Fitting a minibinder to TraE

How does a small helical protein hold on to a surface where aromatic rings lie among charged side chains? Covering a nonpolar group releases water favorably, while covering a charge carries a cost unless a partner replaces the lost water. That is the problem posed by this site on TraE, a protein from Enterobacterales.

Here is the target: MNTQNVNTAAPKSSERCDLNDFETCRLGRFVVRFYAPSSDGVMQGNCNYICHASSEWDAAFRFGQHCKNVHYDIYSVTEKEPVQVVALSSTHYRFVPLSSRYWRCLDTECVVFVTADGAIYDEIMQPSKRYGTLAPIF

And here is our starting minibinder, 89 residues long: MPPSKYNRFIDRIKSLFDEFYRIFLEYERSGSEEAKREVEEAMLRIMEGMSDKELDQIMNYVIDEAVKNPKYLEFARLMIKVYLEIIRR

This is the structural model for those sequences.
Amino acid sequence: MNTQNVNTAAPKSSERCDLNDFETCRLGRFVVRFYAPSSDGVMQGNCNYICHASSEWDAAFRFGQHCKNVHYDIYSVTEKEPVQVVALSSTHYRFVPLSSRYWRCLDTECVVFVTADGAIYDEIMQPSKRYGTLAPIF
Amino acid sequence: MPPSKYNRFIDRIKSLFDEFYRIFLEYERSGSEEAKREVEEAMLRIMEGMSDKELDQIMNYVIDEAVKNPKYLEFARLMIKVYLEIIRR
Repeated sequence: MNTQNVNTAAPKSSERCDLNDFETCRLGRFVVRFYAPSSDGVMQGNCNYICHASSEWDAAFRFGQHCKNVHYDIYSVTEKEPVQVVALSSTHYRFVPLSSRYWRCLDTECVVFVTADGAIYDEIMQPSKRYGTLAPIF
Repeated sequence: MPPSKYNRFIDRIKSLFDEFYRIFLEYERSGSEEAKREVEEAMLRIMEGMSDKELDQIMNYVIDEAVKNPKYLEFARLMIKVYLEIIRR
């Protein structure tokens, strides 16, 4: 993920709406700097990967998944600036974050989680249309 | 040269994935509900020994893989079941 549009929205009160009421973790914009072989096999250090992540460790892991077949050596992960929390809200449901991708619904006691591409799944890995779809910030 | 802390973290998460998957295969091979409960408890003990960042990252990884590859679906379901015992406390 080299670049992505940022989709921002402030959390809403408990007023009525059709959207699920999610509060996402705060994400930051990270630059992952690494060594990797050039086309002639020489290790180069001017390589950057930019992503949005919940931590430097999450950013590093996202880079690793992006560069599966490249022998790399990450030497720096720097947060440049935080981005606004993106949440979809709904007056129908209230959520408390449990982790970077898990929320507990206070009204149903269900836990939901969000995949890397923004789809919402329930505790048994079934897609959940009940709670809508969170737009991934990035 | 020693790998960076980031490379070590990535390798650690991949290693944990493989370890949990081997435990899941033992779970699937178990012939009784008692044996299955013992495997669940072993999985829980490993999760309890992990840092918050490791546990968060492994769960994200398992779930993302299960969406891409159906062979991981039941594995993810077991991992979620055990994980929720930790966070619902």

Every structure and binding outcome here is computed rather than measured. The binder meets TraE mainly through its first, third and fourth helices. Each variant is built from, and compared with, the best design so far, the current lead.

We begin in the binder's first helix, with phenylalanine in place of Lys14, which only grazes the target's Gln65. Introducing this mutation is predicted to raise binding. The ring lies against the target's Phe61, Gly64 and Gln65, and binder Ile10 now reaches Gly64 too, so the gain probably comes from covering more of that target helix. This variant becomes the current lead.

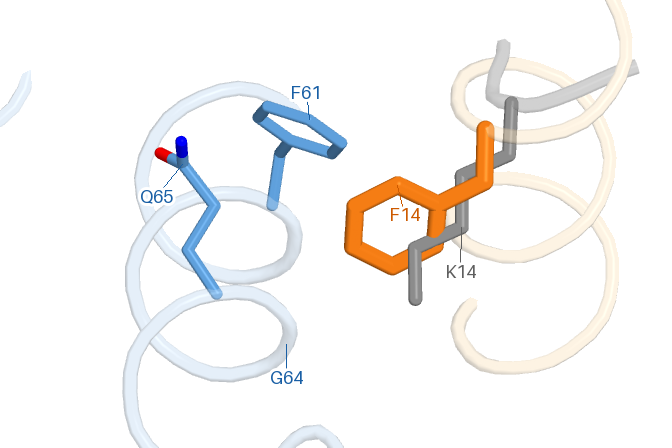
Phenylalanine (orange) in place of Lys14 (gray), with target residues Phe61, Gly64 and Gln65 (blue). Each close-up shows one of several predicted models, with close polar atoms joined by dashes; only those that persist from model to model count as bonds in the text.

In the same helix, we try tryptophan in place of Tyr6. The tyrosine hydrogen-bonds to the target's Glu56 and nestles among Trp57, Ala60, Ile74 and Val77. With tryptophan there, predicted binding stays about level, and we keep tyrosine. The new ring also bonds to Glu56 and covers much the same patch, apparently doing the same job.

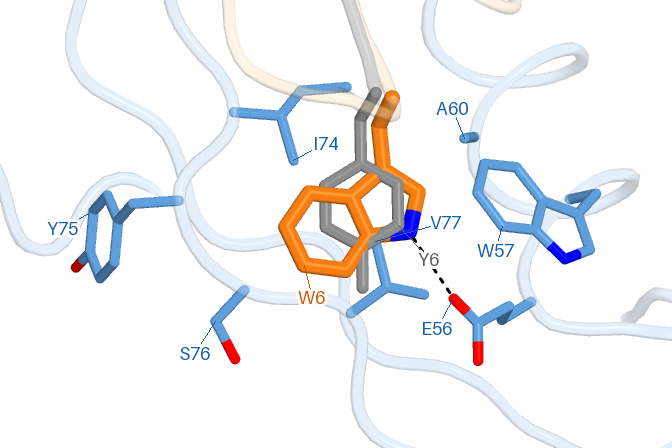
Tryptophan in place of Tyr6, with target residues Glu56, Trp57, Ala60 and Ile74 through Val77.

Now take two mutations in the third helix: tyrosine in place of Gln57 and tryptophan in place of Ile63. The glutamine hydrogen-bonds to target Asp58 and touches Phe61; the isoleucine meets target Tyr102, Phe113 and Met125. Following these mutations, predicted binding is greatly reduced, and the binder cannot be placed reliably. Crowding is plausible, but we cannot blame either mutation alone. Both are dropped.

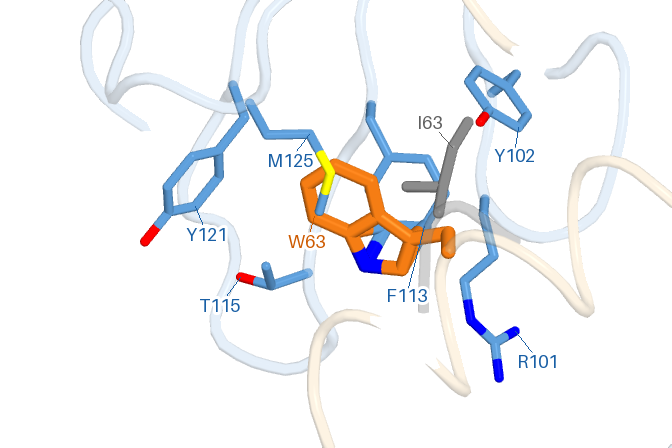
Tryptophan in place of Ile63, with target residues including Tyr102, Phe113 and Met125.

Next we evaluate lysine in place of Phe9, a first-helix ring resting against the target's Trp57. This hurts predicted binding badly, so phenylalanine stays. Lysine still reaches Trp57, but binder Lys53 loses its contact there, and binder Gln57 no longer presses against target Asp58. A flexible, charged chain is probably a poor substitute for a ring against tryptophan.

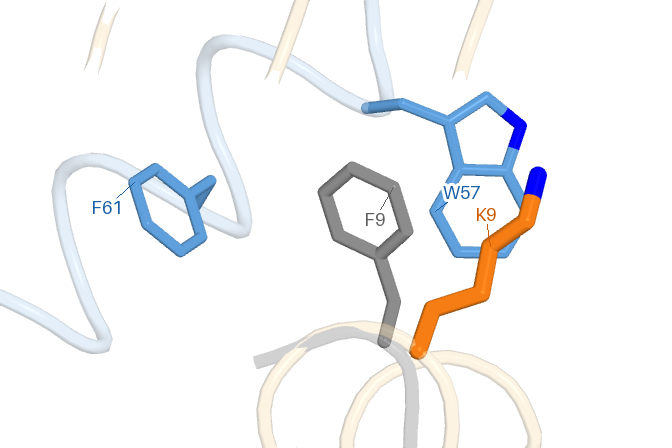
Lysine in place of Phe9, with target residues Trp57 and Phe61.

The third helix now receives glutamine in place of Asn60, which hydrogen-bonds to target Ser100 and touches Arg101. What follows for computed binding is essentially no net effect. Glutamine bonds to Arg101 instead, seemingly an even trade, and the current lead stands.

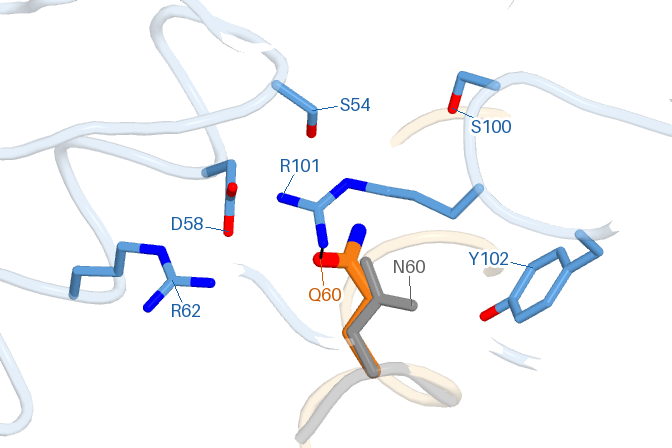
Glutamine in place of Asn60, with target residues including Ser100, Arg101 and Tyr102.

Consider glutamate in place of Gln57 together with isoleucine in place of Asn60. The original amides hydrogen-bond to target Asp58 and Ser100, respectively. With this pair, the modelled association seems to hold. Glutamate brings a like charge close to Asp58, while isoleucine leans on target Arg101 and makes a backbone hydrogen bond to Tyr102. A penalty and a gain may cancel, or both may be small. Neither mutation is kept.

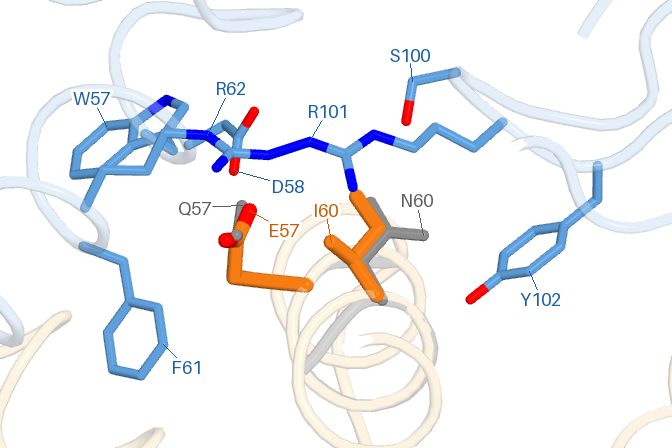
Glutamate in place of Gln57 and isoleucine in place of Asn60, with target residues including Asp58, Arg101 and Tyr102.

What about valine in place of Ile63, the third-helix residue against target Tyr102, Phe113 and Met125? Introducing it is expected to leave binding roughly intact. The shorter chain lets go of Tyr102 but retains Phe113 and Met125, which suggests that those contacts suffice here. We stay with isoleucine.

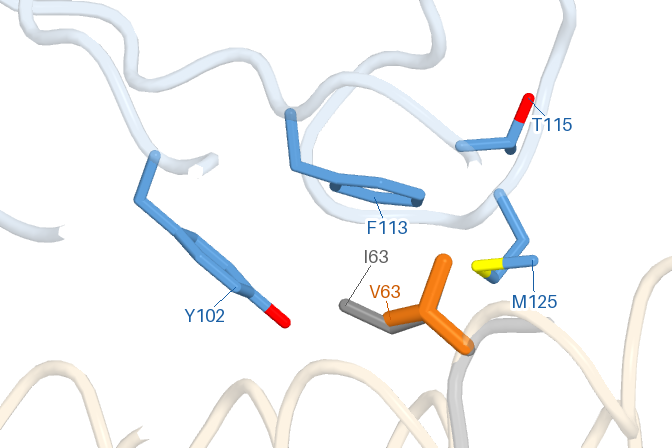
Valine in place of Ile63, with target residues Tyr102, Phe113, Thr115 and Met125.

Back in the first helix, we put leucine in place of Tyr6, whose side chain bonds to target Glu56 and covers the neighboring nonpolar patch. With leucine there, predicted binding falls, and we discard it. It touches target Trp57, Ala60 and Val77 but misses Glu56 and Ile74. Nearby, binder Ser4 and Asn7 lose hydrogen bonding to the target's backbone, though other contacts form. Leucine probably lacks the reach and polar tip this spot favors.

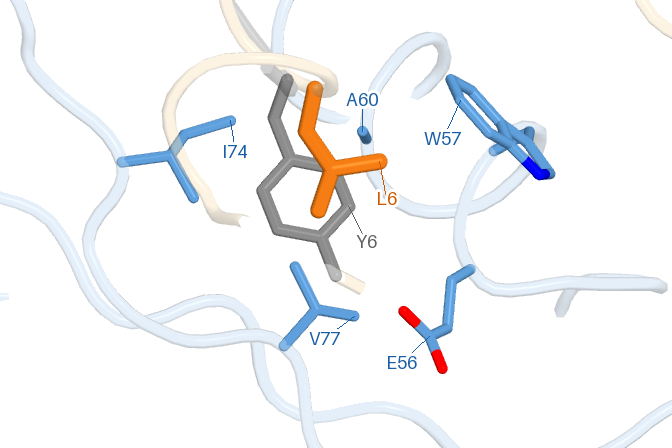
Leucine in place of Tyr6, with target residues Glu56, Trp57, Ala60, Ile74 and Val77.

We also evaluate lysine in place of Tyr6, in those same surroundings. It hurts predicted binding and is set aside. Lysine touches the same target residues and even forms a salt bridge with Glu56, so the contacts alone do not explain the loss. Taken with tryptophan and leucine, it suggests that a broad, rigid ring matters.

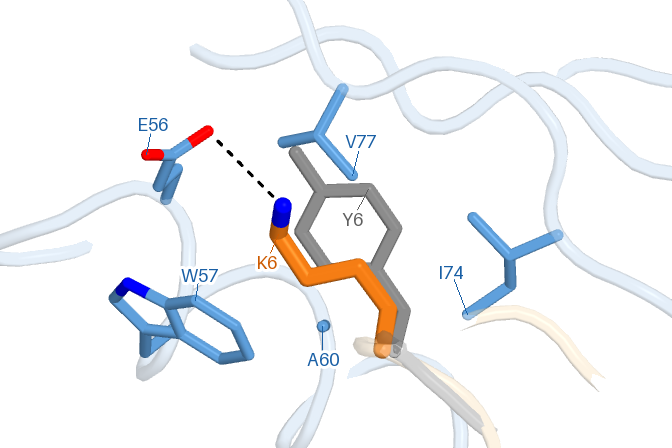
Lysine in place of Tyr6, with target residues including Glu56, Trp57 and Ile74.

The fourth helix now receives histidine in place of Arg88, which forms a salt bridge with target Glu123. The predicted result is little net change. Histidine gives up the bridge and only brushes target Arg104 and Val111. Perhaps competition from water leaves that bridge worth little. The current lead keeps its arginine.

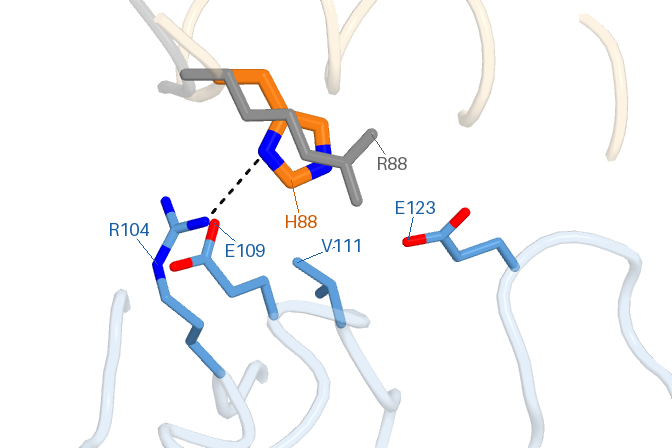
Histidine in place of Arg88, with target residues Arg104, Glu109, Val111 and Glu123.

In the third helix, we put aspartate in place of Tyr61, which lies against the target's Phe61 and Gln65. With this mutation, the modelled association seems to deteriorate sharply, and no dependable arrangement of the complex emerges. A short, charged group would presumably fail to cover Phe61 and be costly to bury. Tyrosine stays.

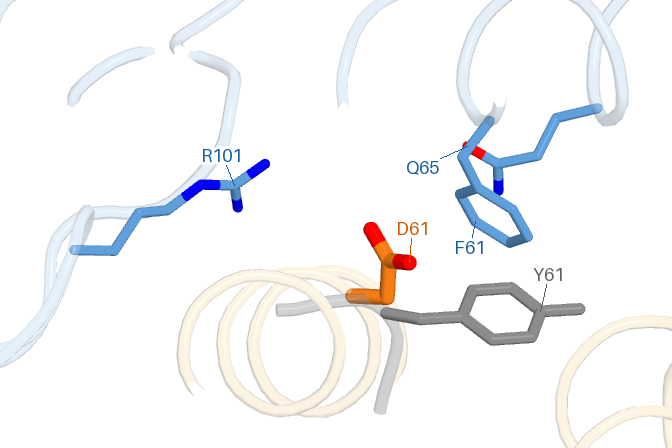
Aspartate in place of Tyr61, overlaid on the earlier design's pose, with target residues Phe61, Gln65 and Arg101.

Next comes arginine in place of Lys53, a third-helix residue lying along target Trp57. Introducing it is predicted to leave binding much as it was. Arginine makes the same contact, probably because either long, positive chain can lie against a ring. We retain lysine.

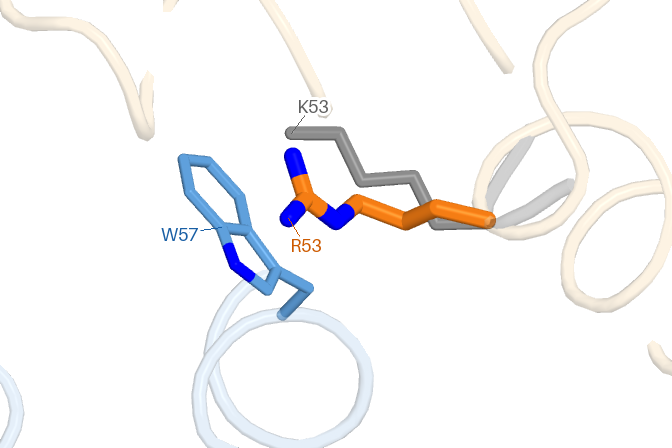
Arginine in place of Lys53, with target residue Trp57.

Further along that helix, we combine phenylalanine in place of Asn60 with alanine in place of Val67. The asparagine bonds to target Ser100 and touches Arg101; the valine touches target Tyr121. With both mutations, predicted binding rises. The new ring spans target Arg101 and Tyr102, and alanine still meets Tyr121, though neither position 60 nor binder Asp56 keeps its side-chain bond to Ser100. Added aromatic contact may outweigh that loss, but neither mutation is tested alone. Both enter the current lead.

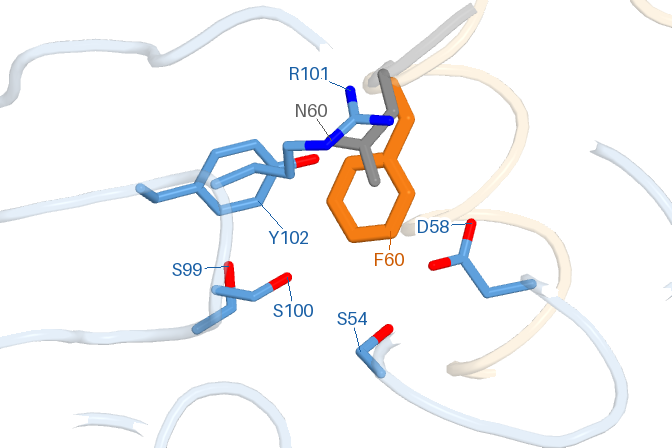
Phenylalanine in place of Asn60, with target residues including Ser100, Arg101 and Tyr102.

Now we pair phenylalanine in place of Ile63 with methionine in place of Arg77. The isoleucine meets target Tyr102, Phe113 and Met125, and the fourth-helix arginine hydrogen-bonds to the backbone of target Ile124. Following these mutations, computed binding is reduced, so we keep neither. Phenylalanine retains the isoleucine's partners, but methionine merely skims target Glu123. Binder Asp64 also loses its bond to target Ala116, and binder Ile80 parts from Phe113. Either extra bulk or the missing arginine could be responsible.

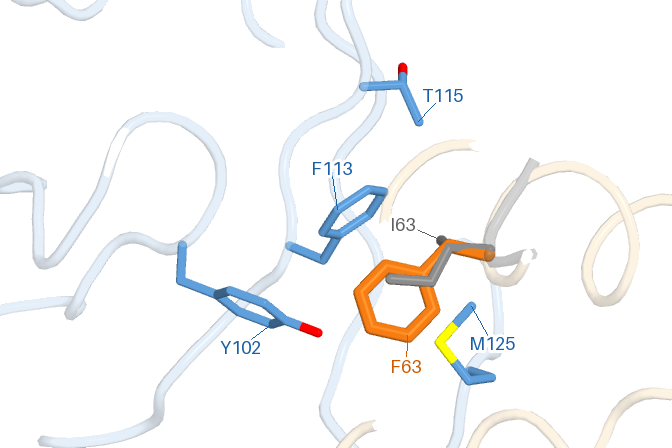
Phenylalanine in place of Ile63, with target residues Tyr102, Phe113, Thr115 and Met125.

We evaluate phenylalanine in place of Tyr83, a fourth-helix ring touching target Tyr102. This helps predicted binding and joins the current lead. The ring now contacts target Phe113 as well, and binder Asp56 gains a hydrogen bond to Tyr102. Removing the hydroxyl probably lets the ring settle better among nonpolar neighbors.

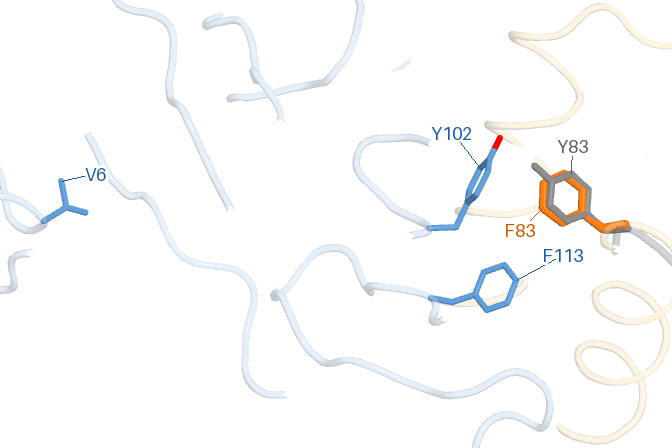
Phenylalanine in place of Tyr83, with target residues Val6, Tyr102 and Phe113.

The binder now receives phenylalanine in place of Lys5 and tyrosine in place of Ile80. The first-helix lysine touches target Trp57; the fourth-helix isoleucine fits against target Phe113, Glu123 and Met125. What follows for predicted binding is severe impairment. Phenylalanine still meets Trp57, but tyrosine only grazes Glu123, and the binder shifts, separating its Asp56 from target Tyr102 and its Leu73 from Met125. Tyrosine may be too large, though the pairing leaves that uncertain. Both are dropped.

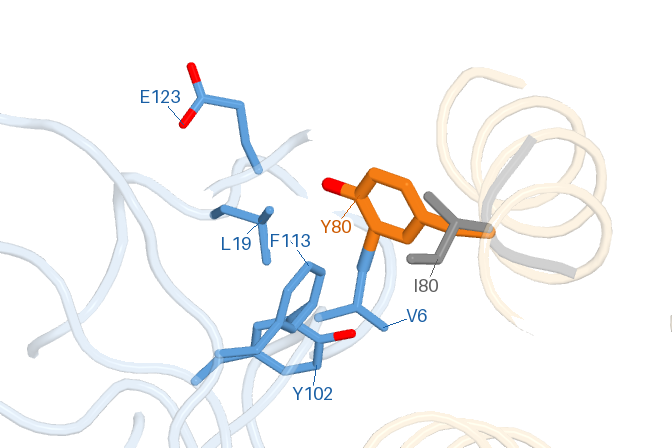
Tyrosine in place of Ile80, with the old binder overlaid on the new pose near target residues Tyr102, Phe113 and Glu123.

Our best design therefore carries phenylalanine in place of Lys14, Asn60 and Tyr83, and alanine in place of Val67. It is predicted to bind far better than the start, with a confidently modelled interface.

Its sequence is: MPPSKYNRFIDRIFSLFDEFYRIFLEYERSGSEEAKREVEEAMLRIMEGMSDKELDQIMFYVIDEAAKNPKYLEFARLMIKVFLEIIRR

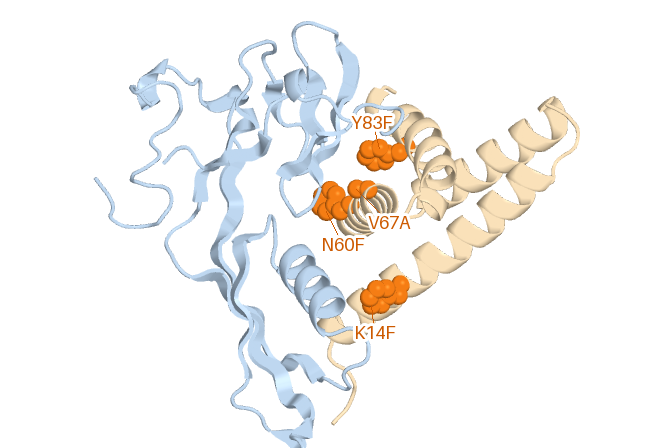
The final complex, with TraE pale blue, the binder pale orange and the mutated side chains as orange spheres.

So what does TraE want? The predictions favor aromatic cover on two patches. Along the target helix bearing Trp57 and Phe61, they favor rings at binder positions 6, 9, 14 and 61, with tyrosine or tryptophan at 6 also bonding to target Glu56. Around target Tyr102, Phe113 and Met125, they favor phenylalanine at binder position 83, phenylalanine at 60 together with alanine at 67, and compact branched chains at 63 and 80. Binder positions 53 and 88 tolerate the replacements tried.

The predictions argue against trading the rings at 6, 9 or 61 for charged chains, or the ring at 6 for leucine. More tentatively, because those mutations come in pairs, they discourage large rings at 57, 63 and 80, and giving up the binder's Arg77.